Minibinder swaps against a CBS domain-containing protein from Eubacteriales

The starting design was a helical minibinder of 89 residues. It sat with its second and third helices, and the loop between them, against a CBS domain-containing protein from Eubacteriales. The structures and binding effects described here, however plausible, were all computed rather than measured.

Target sequence, possibly one domain of the full protein: MNIFSILIPKHTLTYLNANDPLDQAVAFLLGATYTAIPVVDDQGRYVGIASEGDFLRAVMEHGRENLAKYKVADIVNKDEGAKVLNTVEKDEIMERILDRNFLCVVDDRDCFIGIITRKSIILYLKN

Starting binder: MSEERRENLEAVNRFLLRLMQSKDDAARLFIRSVKEGELTLDDVLNFLRAYAAGDPEMKRIFDRFIDSLDPEERRRLIEKVMEAIRKVQ

A model of the two together, with the target as the first chain:
Amino acid sequence: MNIFSILIPKHTLTYLNANDPLDQAVAFLLGATYTAIPVVDDQGRYVGIASEGDFLRAVMEHGRENLAKYKVADIVNKDEGAKVLNTVEKDEIMERILDRNFLCVVDDRDCFIGIITRKSIILYLKN
Amino acid sequence: MSEERRENLEAVNRFLLRLMQSKDDAARLFIRSVKEGELTLDDVLNFLRAYAAGDPEMKRIFDRFIDSLDPEERRRLIEKVMEAIRKVQ
């Protein structure tokens, strides 16, 4: 099973930049299909995951009116367990996806290229 | 060849050119992987279908044309796509 058979490519996804102001980022999250969203840096490298809970905590701590003063980088969870290399093997994918809705796929430069989901894996295996 | 079939093949070619010129990291890695011989025909087809979801013209071509080809014709089309990718520097 090659990653390209199950990848949901980056350009079809909503994701955040670590430098995005939090008030702008919350709008993208509310429109997203998932309760968590990948975060990248200005070079497209994986930074982590930002969840609805992370934004809620920021609102409760700082106030909604103050979110523009903070960046996604201030709330992102690095979550190395959600990250896999594009060369990842089937057995590792299957182990990691048990506890997650999706995995973030990176290339050898740590650049984010897309996600794989339980759905994309199931559709491939149903063949 | 019918006019409709010619138009569909031209649309596939336009999509392929956009893909090969893309700055998107997934597209760039995909192109490299094809050139290095790392992908099967199914890998290429599956990725192109997923990538086309972000391209309305190509999404329509997958739904109307590519997925309606018999398996042998579809295989030959994907082989030509892979060959075209390998020829570009």
């Amino acid at each position: 099973m090659n990653i390209f058979s199950i990848l949901i490519p980056k350009h079809t996804l909503t994701y955040l930049n670590a430098n995005d102001p939090l008030d702008q980022a919350v709008a993208f999250l509310l429109g997203a299909t998932y309760t968590a969203i990948p975060v990248v840096d200005d070079q497209g490298r994986y930074v982590g995951i930002a969840s609805e809970g992370d934004f809620l905590r920021a609102v409760m701590e700082h106030g909604r009116e103050n979110l523009a003063k903070y960046k996604v980088a201030d709330i992102v969870n690095k979550d190395e367990g959600a990250k896999v290399l594009n060369t990842v093997e089937k057995d590792e994918i299957m182990e990691r996806i048990l506890d997650r809705n999706f995995l973030c796929v990176v290339d050898d430069r740590d650049c984010f290229i897309g996600i794989i989901t339980r759905k994309s894996i199931i559709l491939y295996l149903k063949n | 060849m019918s006019e409709e079939r010619r138009e569909n093949l031209e649309a596939v070619n336009r999509f392929l050119l956009r893909l090969m010129q893309s700055k998107d990291d997934a597209a760039r890695l995909f192109i490299r992987s094809v050139k290095e011989g790392e992908l099967t025909l199914d890998d290429v087809l599956n990725f192109l279908r997923a990538y086309a979801a972000g391209d309305p013209e190509m999404k329509r071509i997958f739904d109307r044309f590519i997925d309606s080809l018999d398996p042998e014709e579809r295989r030959r089309l994907i082989e030509k796509v892979m060959e075209a990718i390998r020829k570009v520097q």

The binder's L29, F30, L39 and F47 formed a hydrophobic cradle around the target's F4. Along helix 3, the binder's D43, N46, F47, A50 and Y51 followed the target's N-terminal stretch from N2 to H11. On helix 2, A26 rested against the target's I113, while D25 formed salt bridges with the target's K10 and R109, and R32 paired with the target's D108. Like charges also came close, with binder D25 near target D107 and binder R28 near target R109. Each variant was built from and compared with the best design so far, called the parent. Swaps always name binder residues.

The first variant carried Y51L, which seemed in prediction to hurt binding badly. On helix 3, Y51 had lain against the target's P9 and H11 and made a backbone hydrogen bond to H11. With leucine, the binder could not be placed reliably. Aromatic rings stack well on proline and histidine, and a shorter, branched side chain probably could not replace that flat surface.

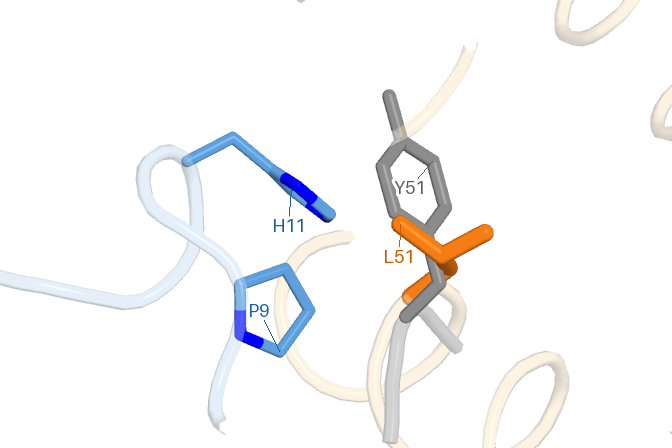
Y51L beside the target's P9 and H11, with the old side chain in gray, the new one in orange and target residues in blue. Throughout, dashed lines are the polar contacts of just the one model drawn; only those that persist from model to model count as bonds in the text.

E4L, G54A and K80E together appeared beneficial to predicted binding, and this variant became the parent. On helix 3, G54 had only grazed the target's H11 and T12, whereas A54 settled against T12. Positions 4, in a loop, and 80, on helix 5, made no lasting target contact before or after. A backbone hydrogen bond between binder F47 and target F4 was lost. Alanine adds a methyl group and favors a helix more than glycine does, which may have helped, but no variant separated the three swaps.

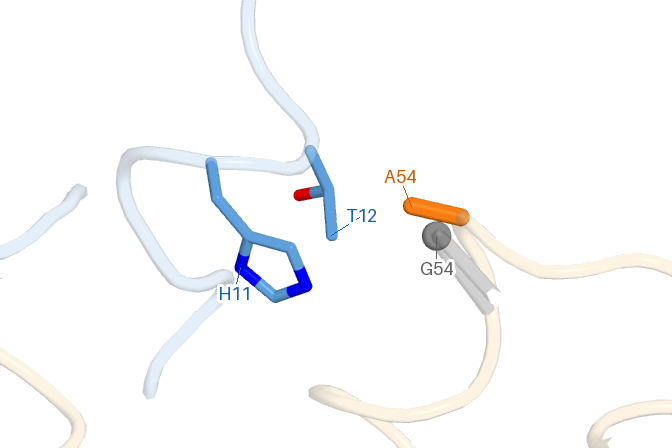
G54A with the target's H11 and T12.

The D25E variant's modelled grip on the target was far looser than the parent's. On helix 2, aspartate had bridged to the target's K10 and R109. Glutamate kept K10 but lost R109, and no longer sitting close to the target's D107 did not compensate. Since the charge was unchanged, the extra methylene probably put the carboxylate in the wrong place to serve both partners.

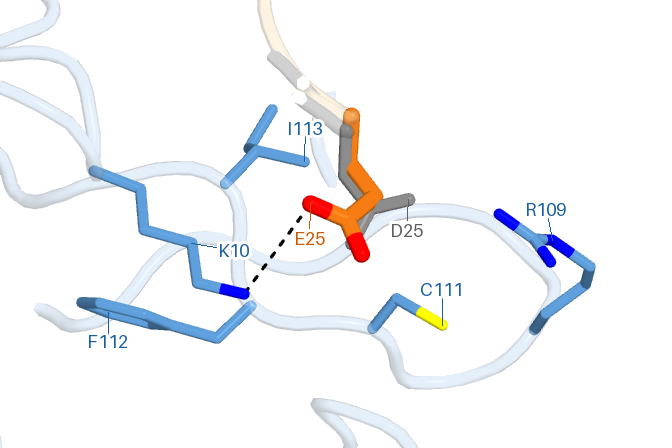
D25E with the target's K10, R109, C111, F112 and I113.

Under L29H, F30G and F47Y, predicted binding was far worse. All three original residues had touched the target's F4, with L29 also reaching the target's N86 and F47 its L7 and P9. No dependable pose emerged for the variant. Removing one ring and adding polar groups on either side plausibly dismantled the cradle, and glycine may also have weakened helix 2.

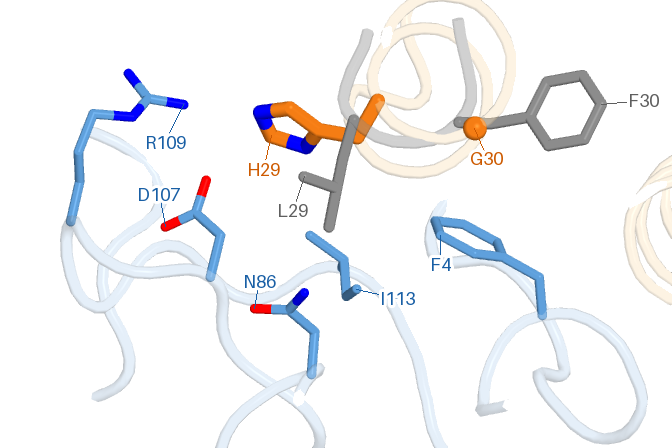
L29H and F30G laid onto the parent's pose, near the target's F4, N86 and I113.

The computed outcome for A26Y, set against the parent, was a large loss. A26 on helix 2 had fitted against the target's I113. With tyrosine the binder shifted, and the new ring met the target's V26, F55, V59, R64 and L67. Binder D25 lost target K10, binder D43 lost target N2, and binder F47 lost target P9. The space beside I113 was probably too tight for a ring.

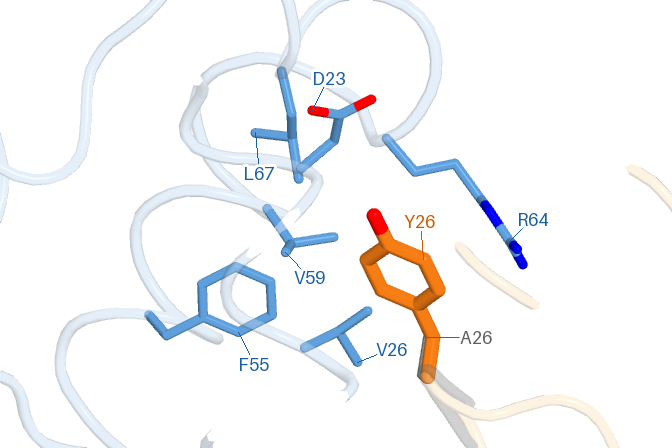
A26Y with the target's V26, F55, V59, R64 and L67, the parent overlaid on the variant's pose.

For F47L, the predicted binding outlook was strongly negative. From helix 3, F47 had spanned the target's F4, L7 and P9, and with leucine the binder's placement became uncertain. Because this swap came alone, it suggested that hydrophobicity was not enough here and that the reach and flat face of phenylalanine mattered.

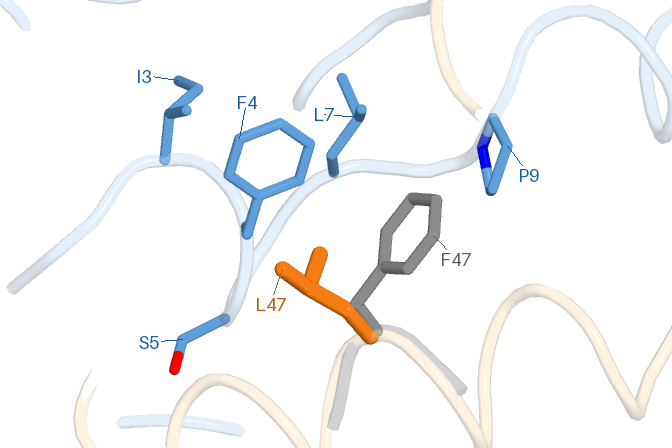
F47L laid onto the parent's pose, with the target's F4, L7 and P9.

The combination of L29N, F30Y and D43I seemed to hurt modelled binding severely. L29 and F30 had covered the target's F4, while D43 on helix 3 had leaned on the target's N2 and hydrogen-bonded to its S5. The variant had no trustworthy pose. The helix 2 swaps brought polar groups to a nonpolar patch, and an isoleucine side chain cannot hydrogen-bond, so any of the three could have contributed.

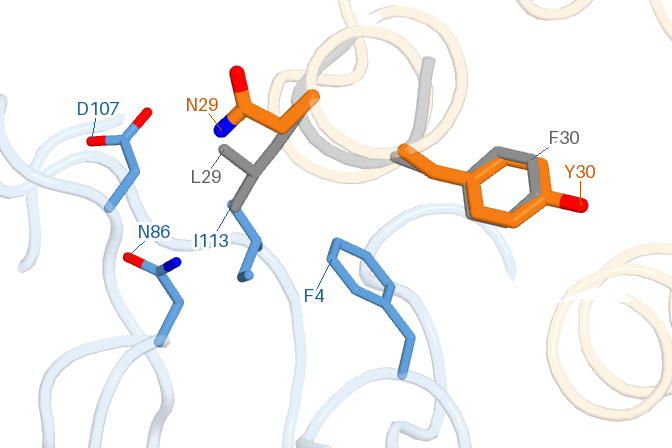
L29N and F30Y laid onto the parent's pose, with the target's F4, N86, D107 and I113.

D25P, D43E and Y51W appeared highly detrimental to predicted binding. The parent's residues had held the target's K10 and R109, its N2 and S5, and its P9 and H11, respectively. Their replacements could not be located on the target with any certainty. Proline removed the charge needed for the salt bridges, while the longer glutamate and bulkier tryptophan may have fitted poorly along helix 3.

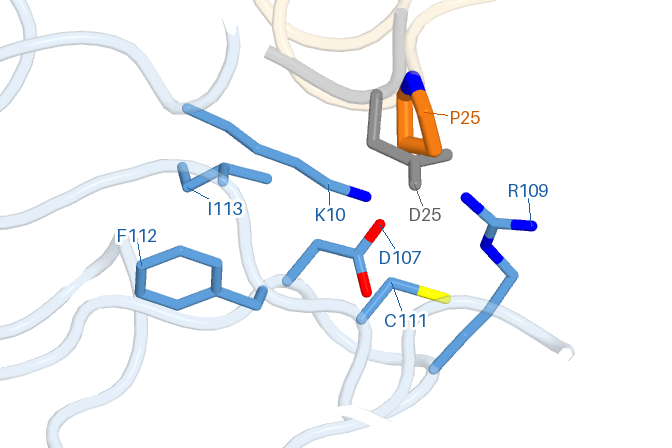
D25P laid onto the parent's pose, near the target's K10, D107 and R109.

With L29E, D42R, F47L and A54S, the expected grip was much looser than before. L29 and F47 had flanked the target's F4, and on helix 3 D42 had brushed the target's S5 and A54 had rested on its T12. No clear binding arrangement remained. F47L had already been very costly alone, so it could account for the result, although a charge beside F4 was probably unwelcome too.

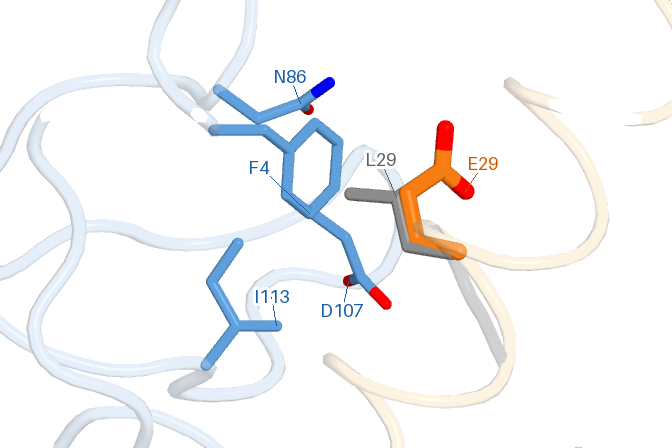
L29E laid onto the parent's pose, with the target's F4, N86, D107 and I113.

Under N46Y, F47W and A50R, computed binding was much worse. These helix 3 positions had lain close along the target, with N46 hydrogen-bonding to its S5 and both F47 and A50 touching its P9. All three side chains grew, and the variant found no convincing pose. Crowding was a reasonable explanation, though it could not be pinned on one swap.

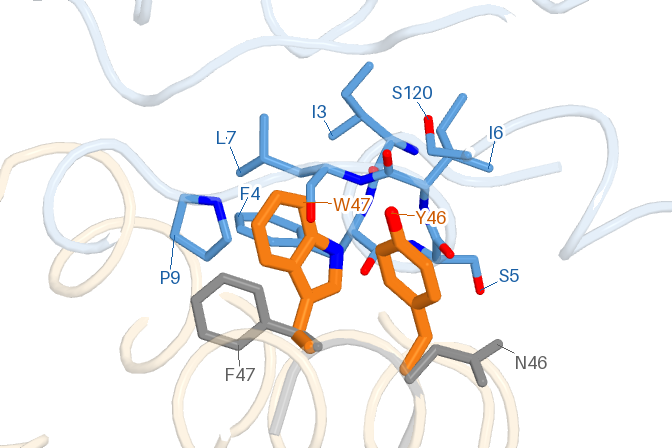
F47W and N46Y laid onto the parent's pose, near the target's F4, S5, L7 and P9.

The predicted outcome for L29F, F30Y and A50F, relative to the parent, was a heavy loss. L29 and F30 had met the target's F4, and A50 its P9, but the new contacts could not be established. Although aromatic rings can suit both partners, these larger side chains may have overfilled an already close fit.

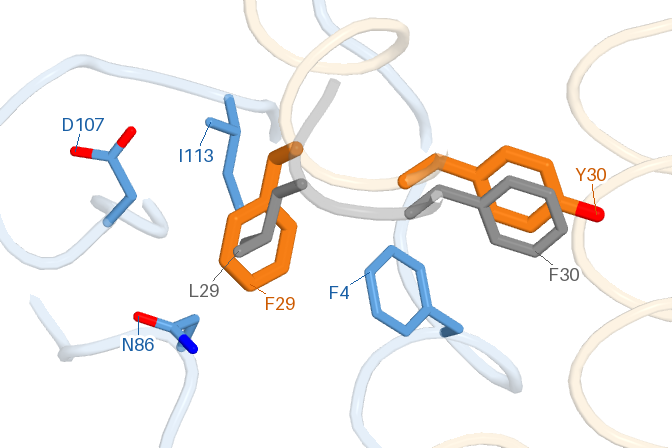
L29F and F30Y with the target's F4, N86, D107 and I113.

The modelled outlook for A26L was sharply negative. Where alanine had touched the target's I113, leucine lay against the target's V59 and R64, with the binder in a different pose. Both an aromatic and an aliphatic replacement had now displaced the binder, which pointed to size as the constraint at position 26.

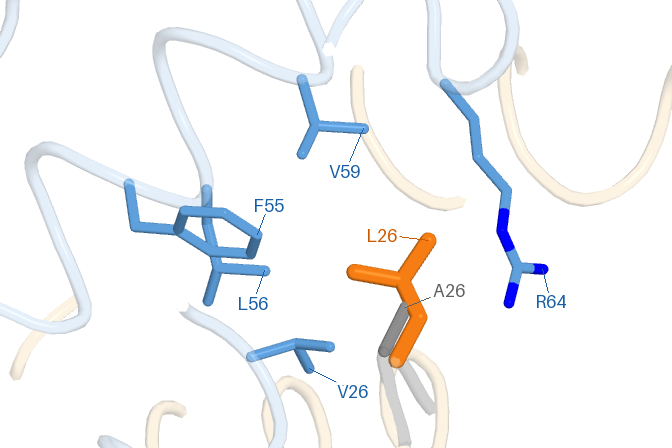
A26L near the target's F55, V59 and R64, the parent overlaid on the variant's pose.

L29F, S33D, F47Y and Y51E seemed, as computed, to hurt binding greatly. In the parent, L29 and F47 had enclosed the target's F4, S33 on helix 2 had just reached it, and Y51 had covered the target's P9 and H11. The variant's position was unresolved. Possible causes included added bulk and charge around F4 and the loss of the ring at position 51.

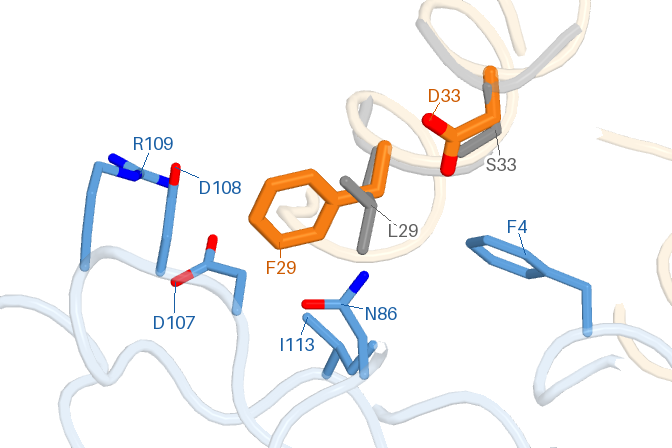
L29F and S33D laid onto the parent's pose, near the target's F4, N86, D107 and D108.

I85F appeared beneficial to predicted binding and was carried forward into the new parent. Position 85 lay on helix 5, and neither side chain kept up any contact with the target. Elsewhere, binder A54 stopped packing against target T12. The contacts did not explain the gain, though a change in the binder's own packing was possible.

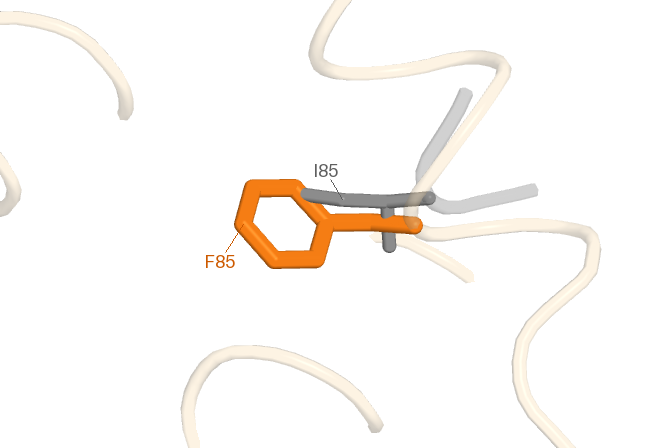
I85F, with no target residue near enough to be drawn.

The L39M, F47Y and Y51Q variant's predicted grip was far looser than the parent's. L39, in the loop between helices 2 and 3, had joined F47 against the target's F4, while Y51 had lain on the target's P9 and H11. No reliable pose was obtained. Losing the ring at position 51 fitted the result for Y51L. Tyrosine at 47 may also have hurt, but it had only been tried alongside other swaps.

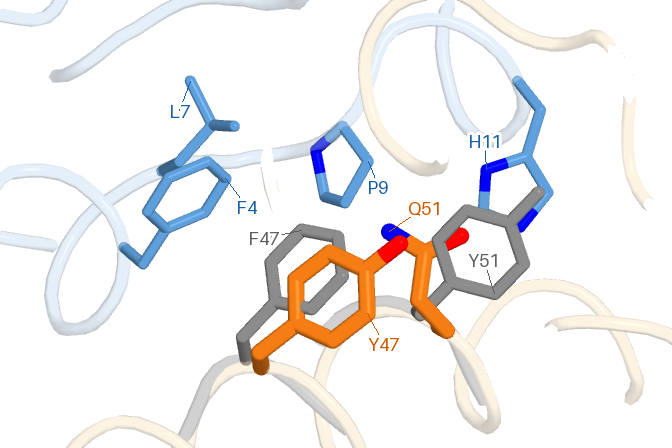
F47Y and Y51Q laid onto the parent's pose, with the target's F4, L7, P9 and H11.

Under R6P, N8D, R18N and K23E, modelled binding was better, and all four were kept. The first three lay on helix 1 and the last in the following loop, and none touched the target consistently before or after. Binder A54 now packed against the target's H11 and T12, while binder F47 lost the target's L7. The swaps made the binder more negative and may have adjusted how it sat, but the contacts gave no direct explanation and singled out no swap.

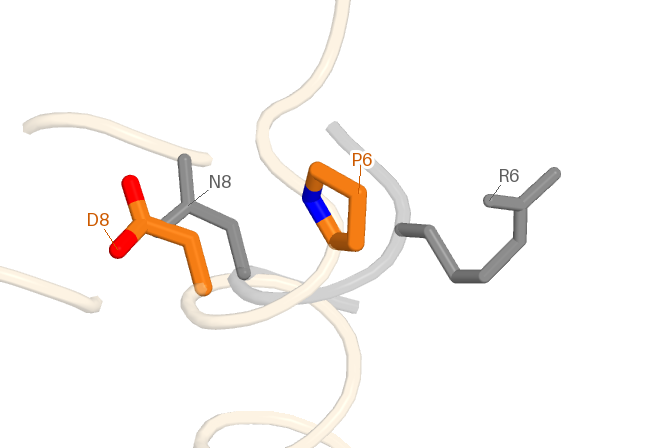
R6P and N8D, the parent overlaid on the variant's pose, with no target residue near enough to be drawn.

The computed outcome for F30L, R32K and D42Q, compared with that parent, was a large loss. F30 had pressed on the target's F4, whereas L30 only skimmed the target's L56. R32 had paired with the target's D108, whereas K32 paired with its E52. Position 42 lost its faint contact with the target's S5, and binder A54 came away from the target's H11. The new partners suggested that helix 2 had left its site, perhaps because leucine and lysine kept the general chemistry of the originals but not their shapes.

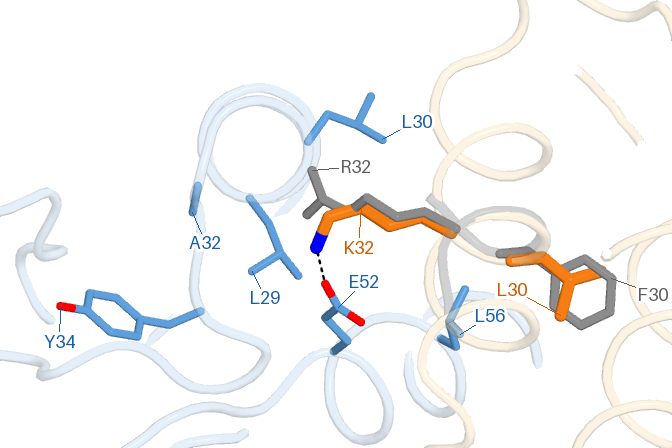
R32K and F30L near the target's Y34, E52 and L56, the parent overlaid on the variant's pose.

The best design overall carried E4L, R6P, N8D, R18N, K23E, G54A, K80E and I85F. It was predicted to bind far better than the starting design, with a confidently modelled interface.

Final binder: MSELRPEDLEAVNRFLLNLMQSEDDAARLFIRSVKEGELTLDDVLNFLRAYAAADPEMKRIFDRFIDSLDPEERRRLIEEVMEAFRKVQ

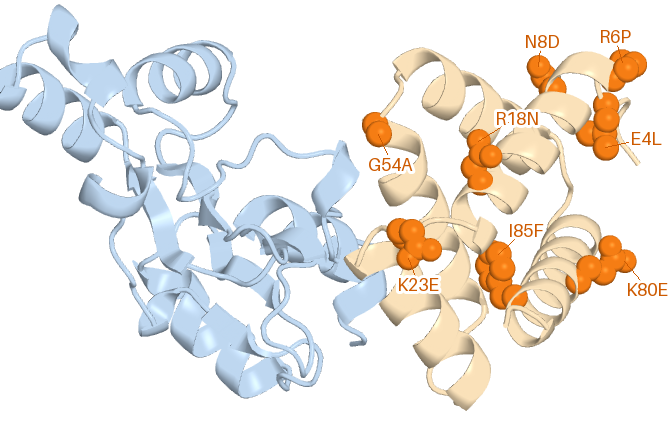
The whole final complex, with the target in pale blue, the binder in pale orange and side chains that differ from the start as orange spheres.

For this target, the predictions favored a nonpolar cradle around its F4, built from binder L29, F30, L39 and F47, with phenylalanine preferred over leucine at 47. Along the target's P9, H11 and T12, they favored a tyrosine at binder position 51, flanked in the best design by small alanines at 50 and 54. They also favored a small residue at binder position 26, against the target's I113, and aspartate over glutamate at 25, between the target's K10 and R109. The best design kept binder R32 paired with target D108, and binder D43 and N46 hydrogen-bonded to target S5.

The evidence was firmest at binder positions 25, 26, 47 and 51, which were swapped singly, while the other interface preferences rested on combined swaps. The predictions argued against enlarging the close-fitting alanines, removing the aromatic rings, bringing polar or charged groups to the target's F4, and assuming that a conservative swap would be harmless. Every predicted gain left the central contact residues in place and changed only the edge of the interface or positions away from it.